A tryptophan lying on a strand stands out in this otherwise helical site on a plasmid stabilization protein from Bacteroidota. The binder is a nanobody (VHH), numbered sequentially along its chain rather than by an antibody scheme. All structures and outcomes here come from computation, not from measurement.

Target sequence: MSFVVKWTTEAKFTLNQNLDYLSKEWDVLTINNFLDRIDEVVNSIQQNPKLYPVYRKSDQVYKCVINKHITLFYRVSKSANRIDLITFWNTHQDPESLKI

Starting nanobody: QLQLVESGGGLVQAGGSMRLSCAASGFILNYEVGWHRQAPGKQRELVAKIWPRLTEYDDSVKGRFTISRDNTKNTVYLQMNSLKVEDTAVYYCAAGRLVEYDEYDYWGQGTQVTVSS

This is the structural model for those sequences.
């Protein structure tokens, strides 16, 4: 049975920020391909939560590079059979502002 | 300033199907879009919502209704199958950026769906 994926408010907010950024420069097709990539990643995480590199082992945070600009951070809670999508981090941001 | 226009409503027999469209005047890819309905004498209720690729349904329509979107047309659809008389209502499309407590910023004027027995 696959893990349940929870989209946190921060993950929704940061995805919206990234979509706003992309919509200024990229056509709809390119944005749809980005969303398709996210769908693939979320499905892969549901089936194999530890597929991607660990970021912080103490609380089971993992990271997945979506593209050269955007990294998804997520947490695995085995006891709850749940994956929390934490944030879609944009590499144009100050690395020290990353707060997980 | 985002304008939403519903279409596709009408009269349909019970057991039939109908597809509603919600056309937006601008880019809606990063909006949450919800279909709501209001039957005579009842409060307006959320039926289905979509954000970008996440969907949620009211229990009364699960398995019968499907919300989808075509981002190249700035349009959200509600496919309604196995329609029942109790699905009769005015259907409204609504959109918001970060929707909490089902408080949407933009609303259409609605389209009537009537299901006859």

That tryptophan is the target's W7. The helices contribute nonpolar residues such as L15, L19, I31 and L35, along with polar N16 and acidic D20 and D39. Each design is made from the parent, meaning the best design so far.

Design 1 combines L29→Y, W51→E and R97→L, one mutation in each CDR. In the parent, L29 rests on the target's I31 and L35. W51 lies against target W7, K12, L15 and N16, hydrogen bonding to N16, and R97 makes a backbone hydrogen bond to N16 and a salt bridge with D20. This variant is predicted to bind far worse. No reliable pose emerges, but replacing a large, well-packed ring with a charge is a plausible part of the cost.

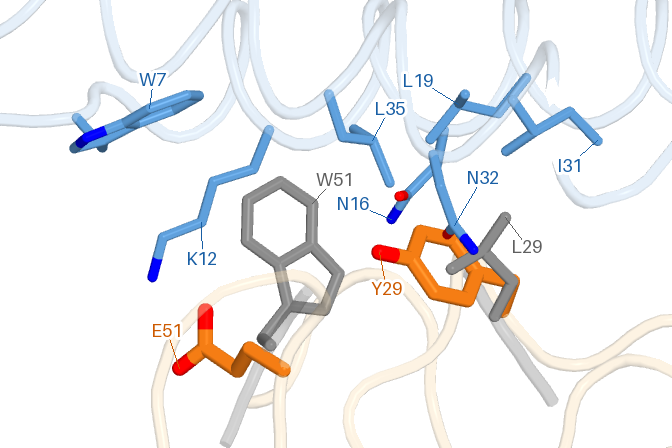
L29→Y and W51→E near target W7, N16 and L35, with old side chains gray, new ones orange and target residues blue. Each close-up shows one of several predicted models, with close polar atoms joined by dashes; the text follows the consensus of the predictions, so the two can differ.

Design 2 carries N30→L, W51→Q and R53→V. Besides changing W51, it replaces a CDR1 asparagine that touches target L19 and hydrogen bonds to D20, and a CDR2 arginine that pairs with target D36 and D39. The binder is expected to show a large loss in affinity and cannot be placed with confidence. Removal of W51 is again a suspect, though its effect is not isolated.

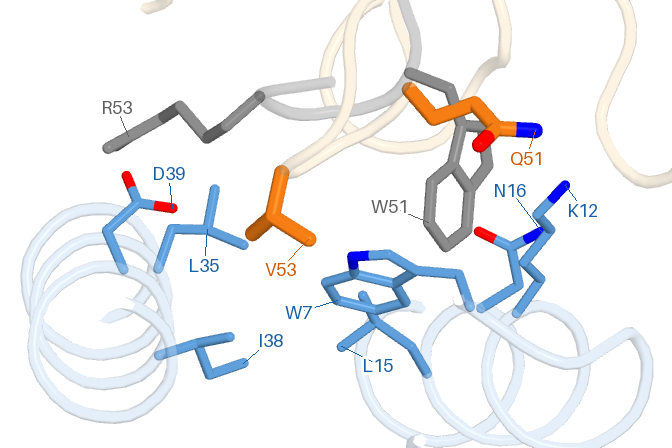
R53→V and W51→Q, with target W7, N16, L35 and D39.

Design 3 makes R53→S, L54→F and R97→Y. The two arginines hold the parent's salt bridges, and L54 in CDR2 leans on target W7. The prediction on this target is impaired binding. The pose is uncertain, so the loss of both charged anchors is only a likely explanation.

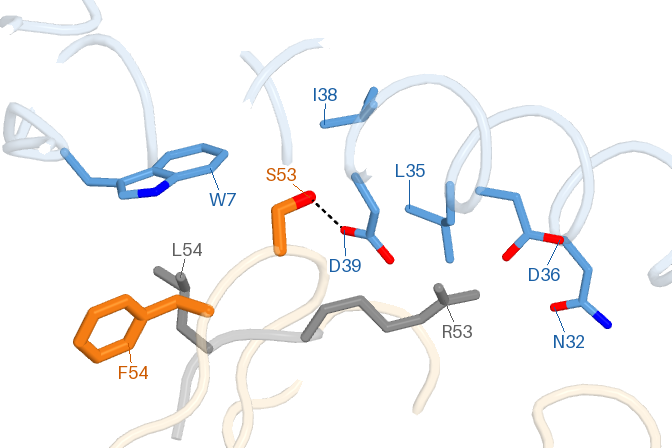
R53→S and L54→F, with target W7, D36 and D39.

Design 4 tests R53→Y alone, at the position facing target D36 and D39. The computed verdict is reduced binding. There is no dependable pose to inspect, but a neutral ring cannot form salt bridges, which suggests that this parent relies on the charge.

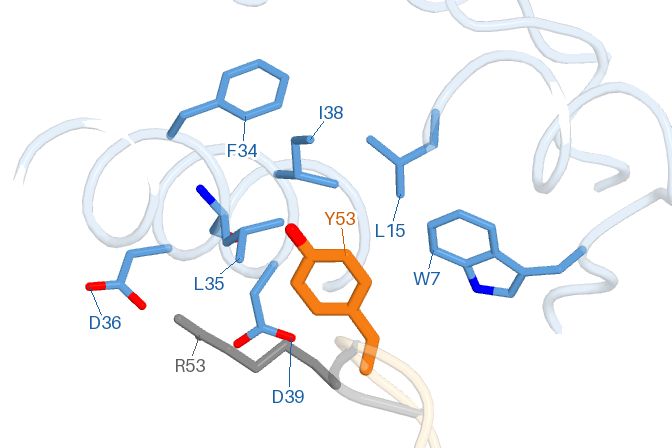
R53→Y beside target L35, D36 and D39.

Design 5 makes R97→T, replacing the CDR3 residue that reaches target N16 and D20. The mutation is predicted to weaken binding, and the placement of the nanobody is unresolved. Threonine may simply be too short to reach D20.

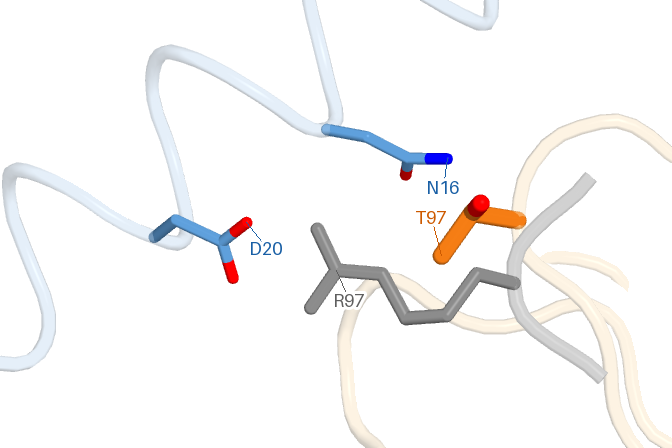
R97→T beside target N16 and D20.

Design 6 joins N30→R, R53→F and L98→E. The parent residues meet target L19 and D20, the D36 and D39 pair, and F13, respectively. This variant is modelled as a poorer binder, with no trustworthy pose. The missing R53 salt bridges could contribute, as could either new charge.

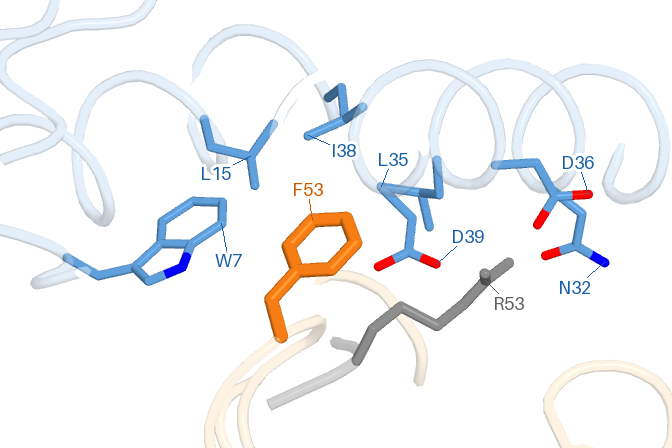
R53→F among target W7, L35, D36 and D39.

Design 7 introduces F27→T, R53→Y and L54→K. In the parent, F27 of CDR1 touches target S23, R53 meets the aspartate pair, and L54 contacts W7. A loss in affinity is expected. The new contacts cannot be read reliably, but the result resembles R53→Y alone, so the added mutations apparently offer no rescue.

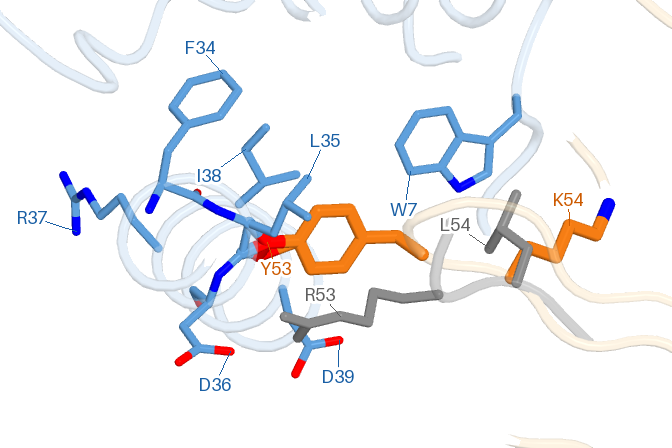
R53→Y and L54→K, with target W7, D36 and D39.

Design 8 makes only R97→Y, changing the binder's link to target N16 and D20. The prediction is roughly a wash, and the parent stays. Y97 lies against N16 and hydrogen bonds to D20. Taken with the threonine result, this suggests that reaching D20 with a polar group matters more here than carrying a positive charge.

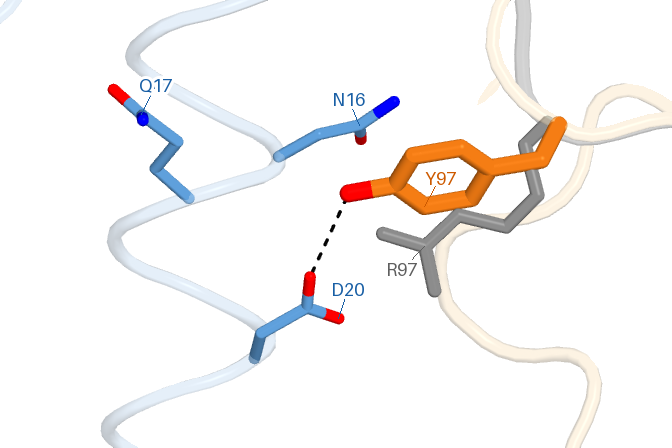
R97→Y beside target N16, Q17 and D20.

Design 9 combines L29→M, L54→I and L98→N. These leucines touch target I31 and L35, W7, and F13, respectively. The computed verdict is essentially unchanged binding, so none is kept. M29 contacts I31 and N32, I54 retains W7, and N98 has no lasting partner. Elsewhere, binder F27, P52 and V99 pick up target I31, L15 and K12, while R97 loses its backbone bond to N16. The gains and losses may cancel.

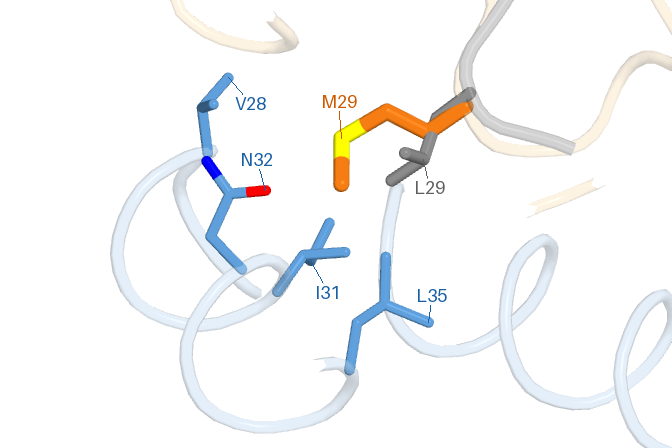
L29→M among target I31, N32 and L35.

Design 10 carries L29→V, N30→S and L98→I. In the parent, L29 sits on target I31 and L35, N30 engages L19 and D20, and L98 touches F13. The set is predicted to strengthen binding and becomes the parent. V29 only grazes L19, I31 and L35, S30 keeps the hydrogen bond to D20, and I98 brushes N16. Framework residue T72 now meets target V28. Smaller CDR1 side chains may let the nanobody settle differently, but the contacts do not clearly explain the gain.

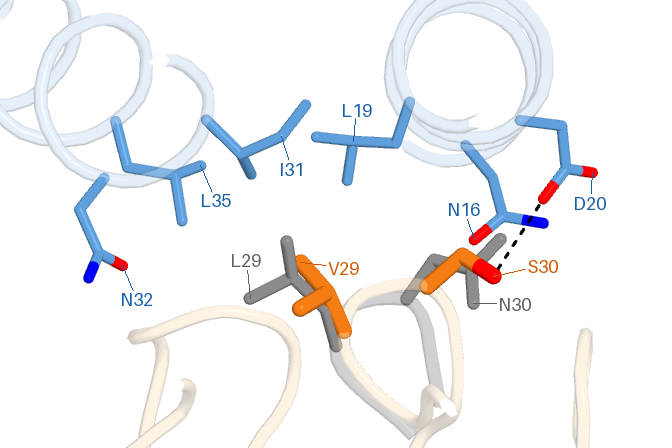
N30→S and L29→V, with target L19, D20, I31 and L35.

Design 11 applies R53→Y to this new parent, where R53 rests on target L35 and pairs with D36 and D39. The variant is predicted to bind worse. Y53 lies against target W7, I38 and D39, and that packing apparently does not repay the lost salt bridges.

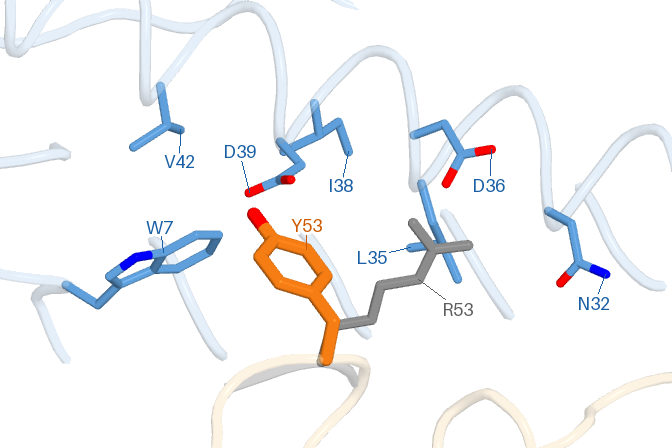
R53→Y among target W7, D36, I38 and D39.

Design 12 alters CDR2 with W51→S, P52→M and L54→I. W51 spans target W7, K12, L15 and N16, P52 sits among L15, L19 and L35, and L54 touches W7. The binder is expected to suffer a large loss in affinity, and no convincing pose is found. Since I54 is tolerated in design 9, the likelier causes are the missing tryptophan ring, the longer residue at 52, or both.

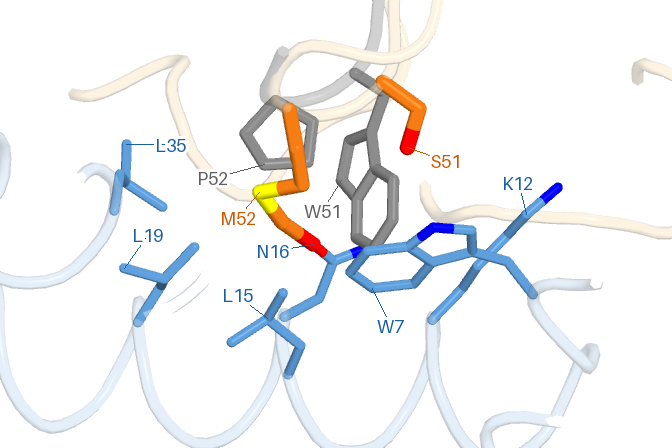
P52→M and W51→S, with target W7, L15, N16 and L19.

Design 13 makes R53→L, again at the residue touching target L35, D36 and D39. The forecast is impaired binding. L53 packs against target W7, L35 and I38 but engages neither aspartate. In this parent, nonpolar contact seems an inadequate substitute for charge pairing.

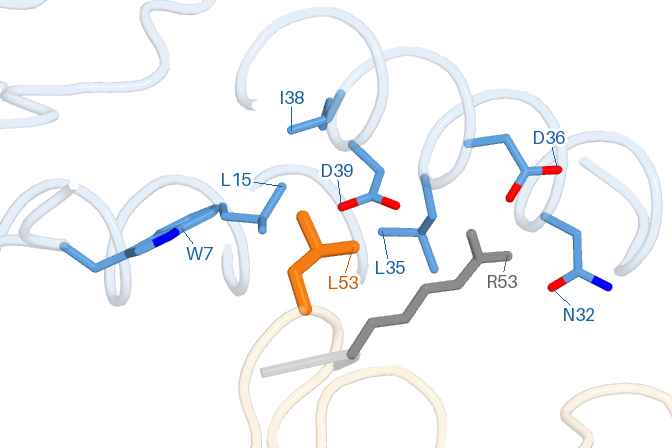
R53→L among target W7, L35, I38 and D39.

Design 14 brings together F27→Y, R53→Y and Y101→D. F27 touches target S23 and I31, R53 holds L35 and the aspartate pair, and Y101 in CDR3 has no persistent contact. The computed verdict is improved binding, and all three mutations enter the parent. Y27 keeps S23 and hydrogen bonds to the backbone of target L19, Y53 rests on D39, and D101 also lacks a steady partner. Binder S30 gains a backbone hydrogen bond to target N16. Because R53→Y alone is unfavorable, the gain probably depends on its companions, perhaps through the new CDR1 hydrogen bonds, although an indirect effect of D101 cannot be excluded.

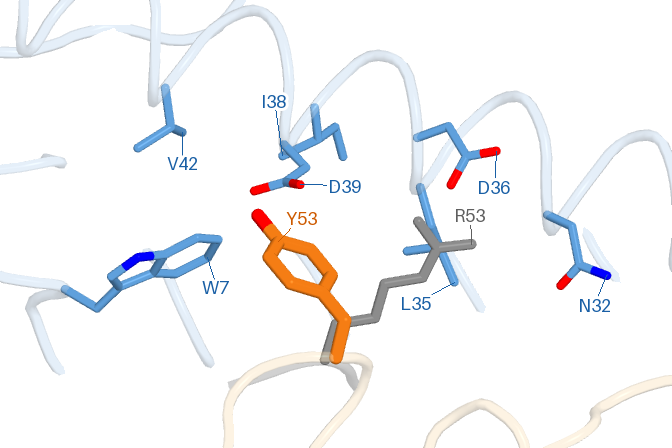
R53→Y beside target L35, D36 and D39.

Design 15 tests Y27→V, replacing the ring that touches target S23 and bonds to the L19 backbone. The mutation is predicted to weaken binding. V27 only skims S23, and it presumably lacks both the reach and the hydroxyl that serve tyrosine here.

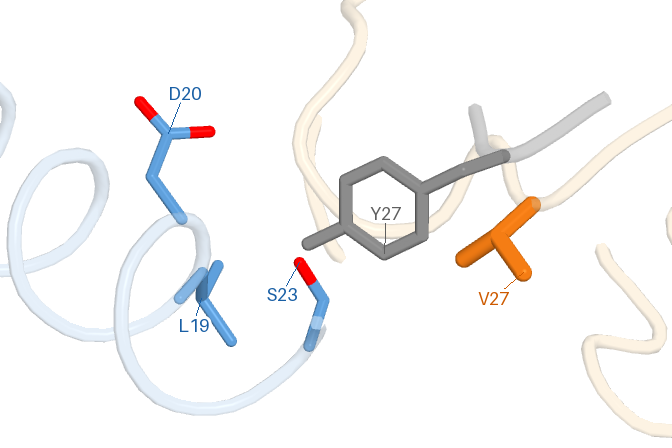
Y27→V near target L19, D20 and S23.

Design 16 restores three starting residues through Y27→F, V29→L and Y53→R. In the parent, Y27 engages target L19 and S23, V29 touches L19, and Y53 touches D39. This variant is modelled as binding worse. R53 recovers L35 and its salt bridges, and L29 contacts L19, I31 and L35, but F27 keeps only S23. The lost hydrogen bond or the extra bulk at 29 may outweigh what is regained, though the effects are not separated.

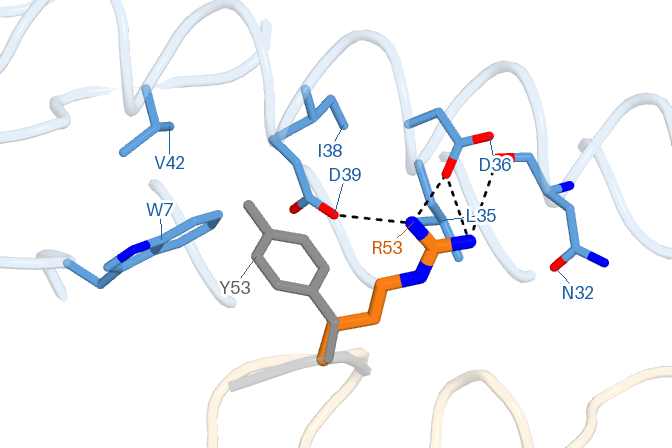
Y53→R beside target L35, D36 and D39.

Design 17 makes P52→V, at the CDR2 residue nestled among target L15, L19 and L35. The binder is expected to gain affinity, and V52 is carried forward. Valine retains only L35, so the contacts do not account for the gain. One possibility is that releasing proline's backbone constraint lets the loop sit more comfortably.

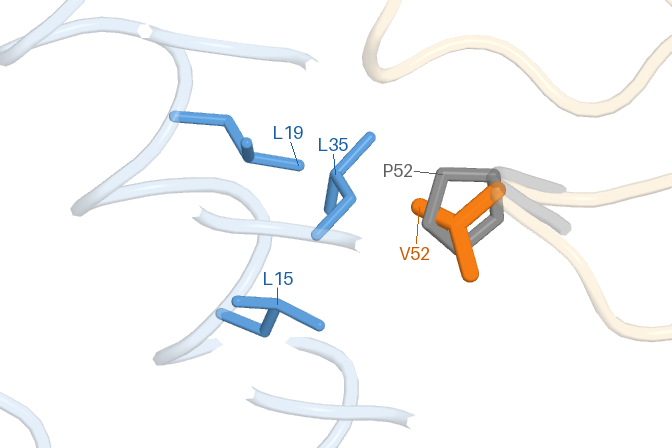
P52→V among target L15, L19 and L35.

Design 18 makes Y27→P. In this parent, Y27 hydrogen bonds to target D20 as well as the L19 backbone, and lies against S23. The prediction is impaired binding. P27 has no stable contact, binder S30 loses its packing on target L19, and V99 loses K12. Proline removes the tyrosine's interactions and may also reshape CDR1 enough to shift the wider interface.

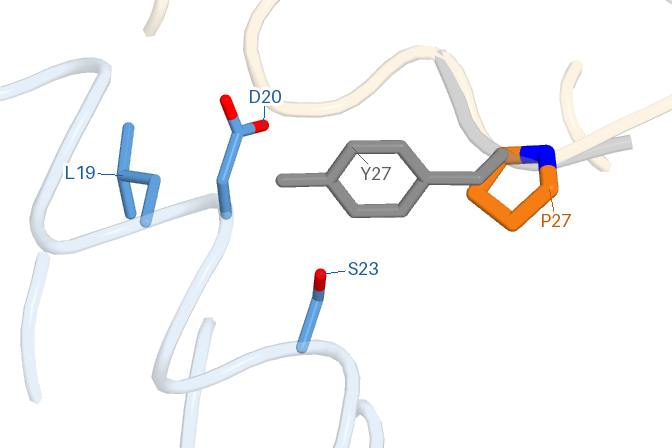
Y27→P near target L19, D20 and S23.

The best overall is design 17, which has a confidently modelled interface and is predicted to bind far better than the start. It carries F27→Y, L29→V, N30→S, P52→V, R53→Y, L98→I and Y101→D.

Final nanobody: QLQLVESGGGLVQAGGSMRLSCAASGYIVSYEVGWHRQAPGKQRELVAKIWVYLTEYDDSVKGRFTISRDNTKNTVYLQMNSLKVEDTAVYYCAAGRIVEDDEYDYWGQGTQVTVSS

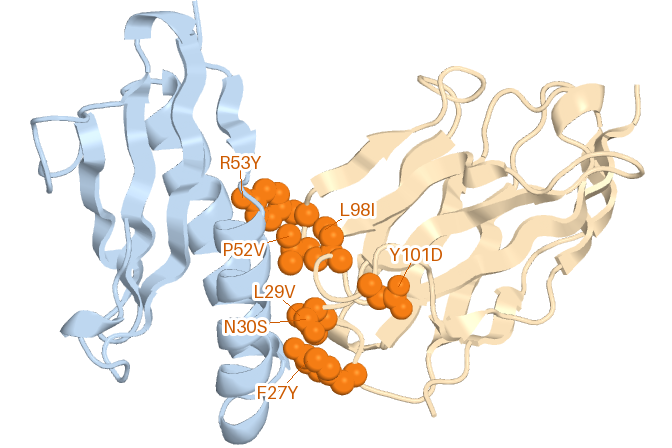
The whole final complex, with the target pale blue, the binder pale orange and side chains that differ from the start as orange spheres.

Against this target, the predictions favor a nonpolar CDR2 core bordered by hydrogen bonds. Binder W51 covers target W7, K12, L15 and N16, with V52 on L35 and L54 on W7. Valine is preferred to proline at 52. Every design lacking W51 fares far worse, so it is best retained, although it is never changed alone.

In CDR1, the favored combination is tyrosine at 27, reaching target L19, D20 and S23, followed by compact V29 on L19 and S30 bonding to N16 and D20. Binder position 97 appears to need a long side chain with a polar tip for D20, with arginine and tyrosine about equal. Binder I98 and V99 cover the area of target T9, K12 and F13, while framework N71 and T72 meet target N32 and V28.

Position 53 depends on context: arginine, facing target D36 and D39, beats each single replacement tried, yet tyrosine serves when it arrives with Y27 and D101. The predictions argue against removing that arginine in isolation, shortening position 97 to threonine, or putting valine or proline at 27.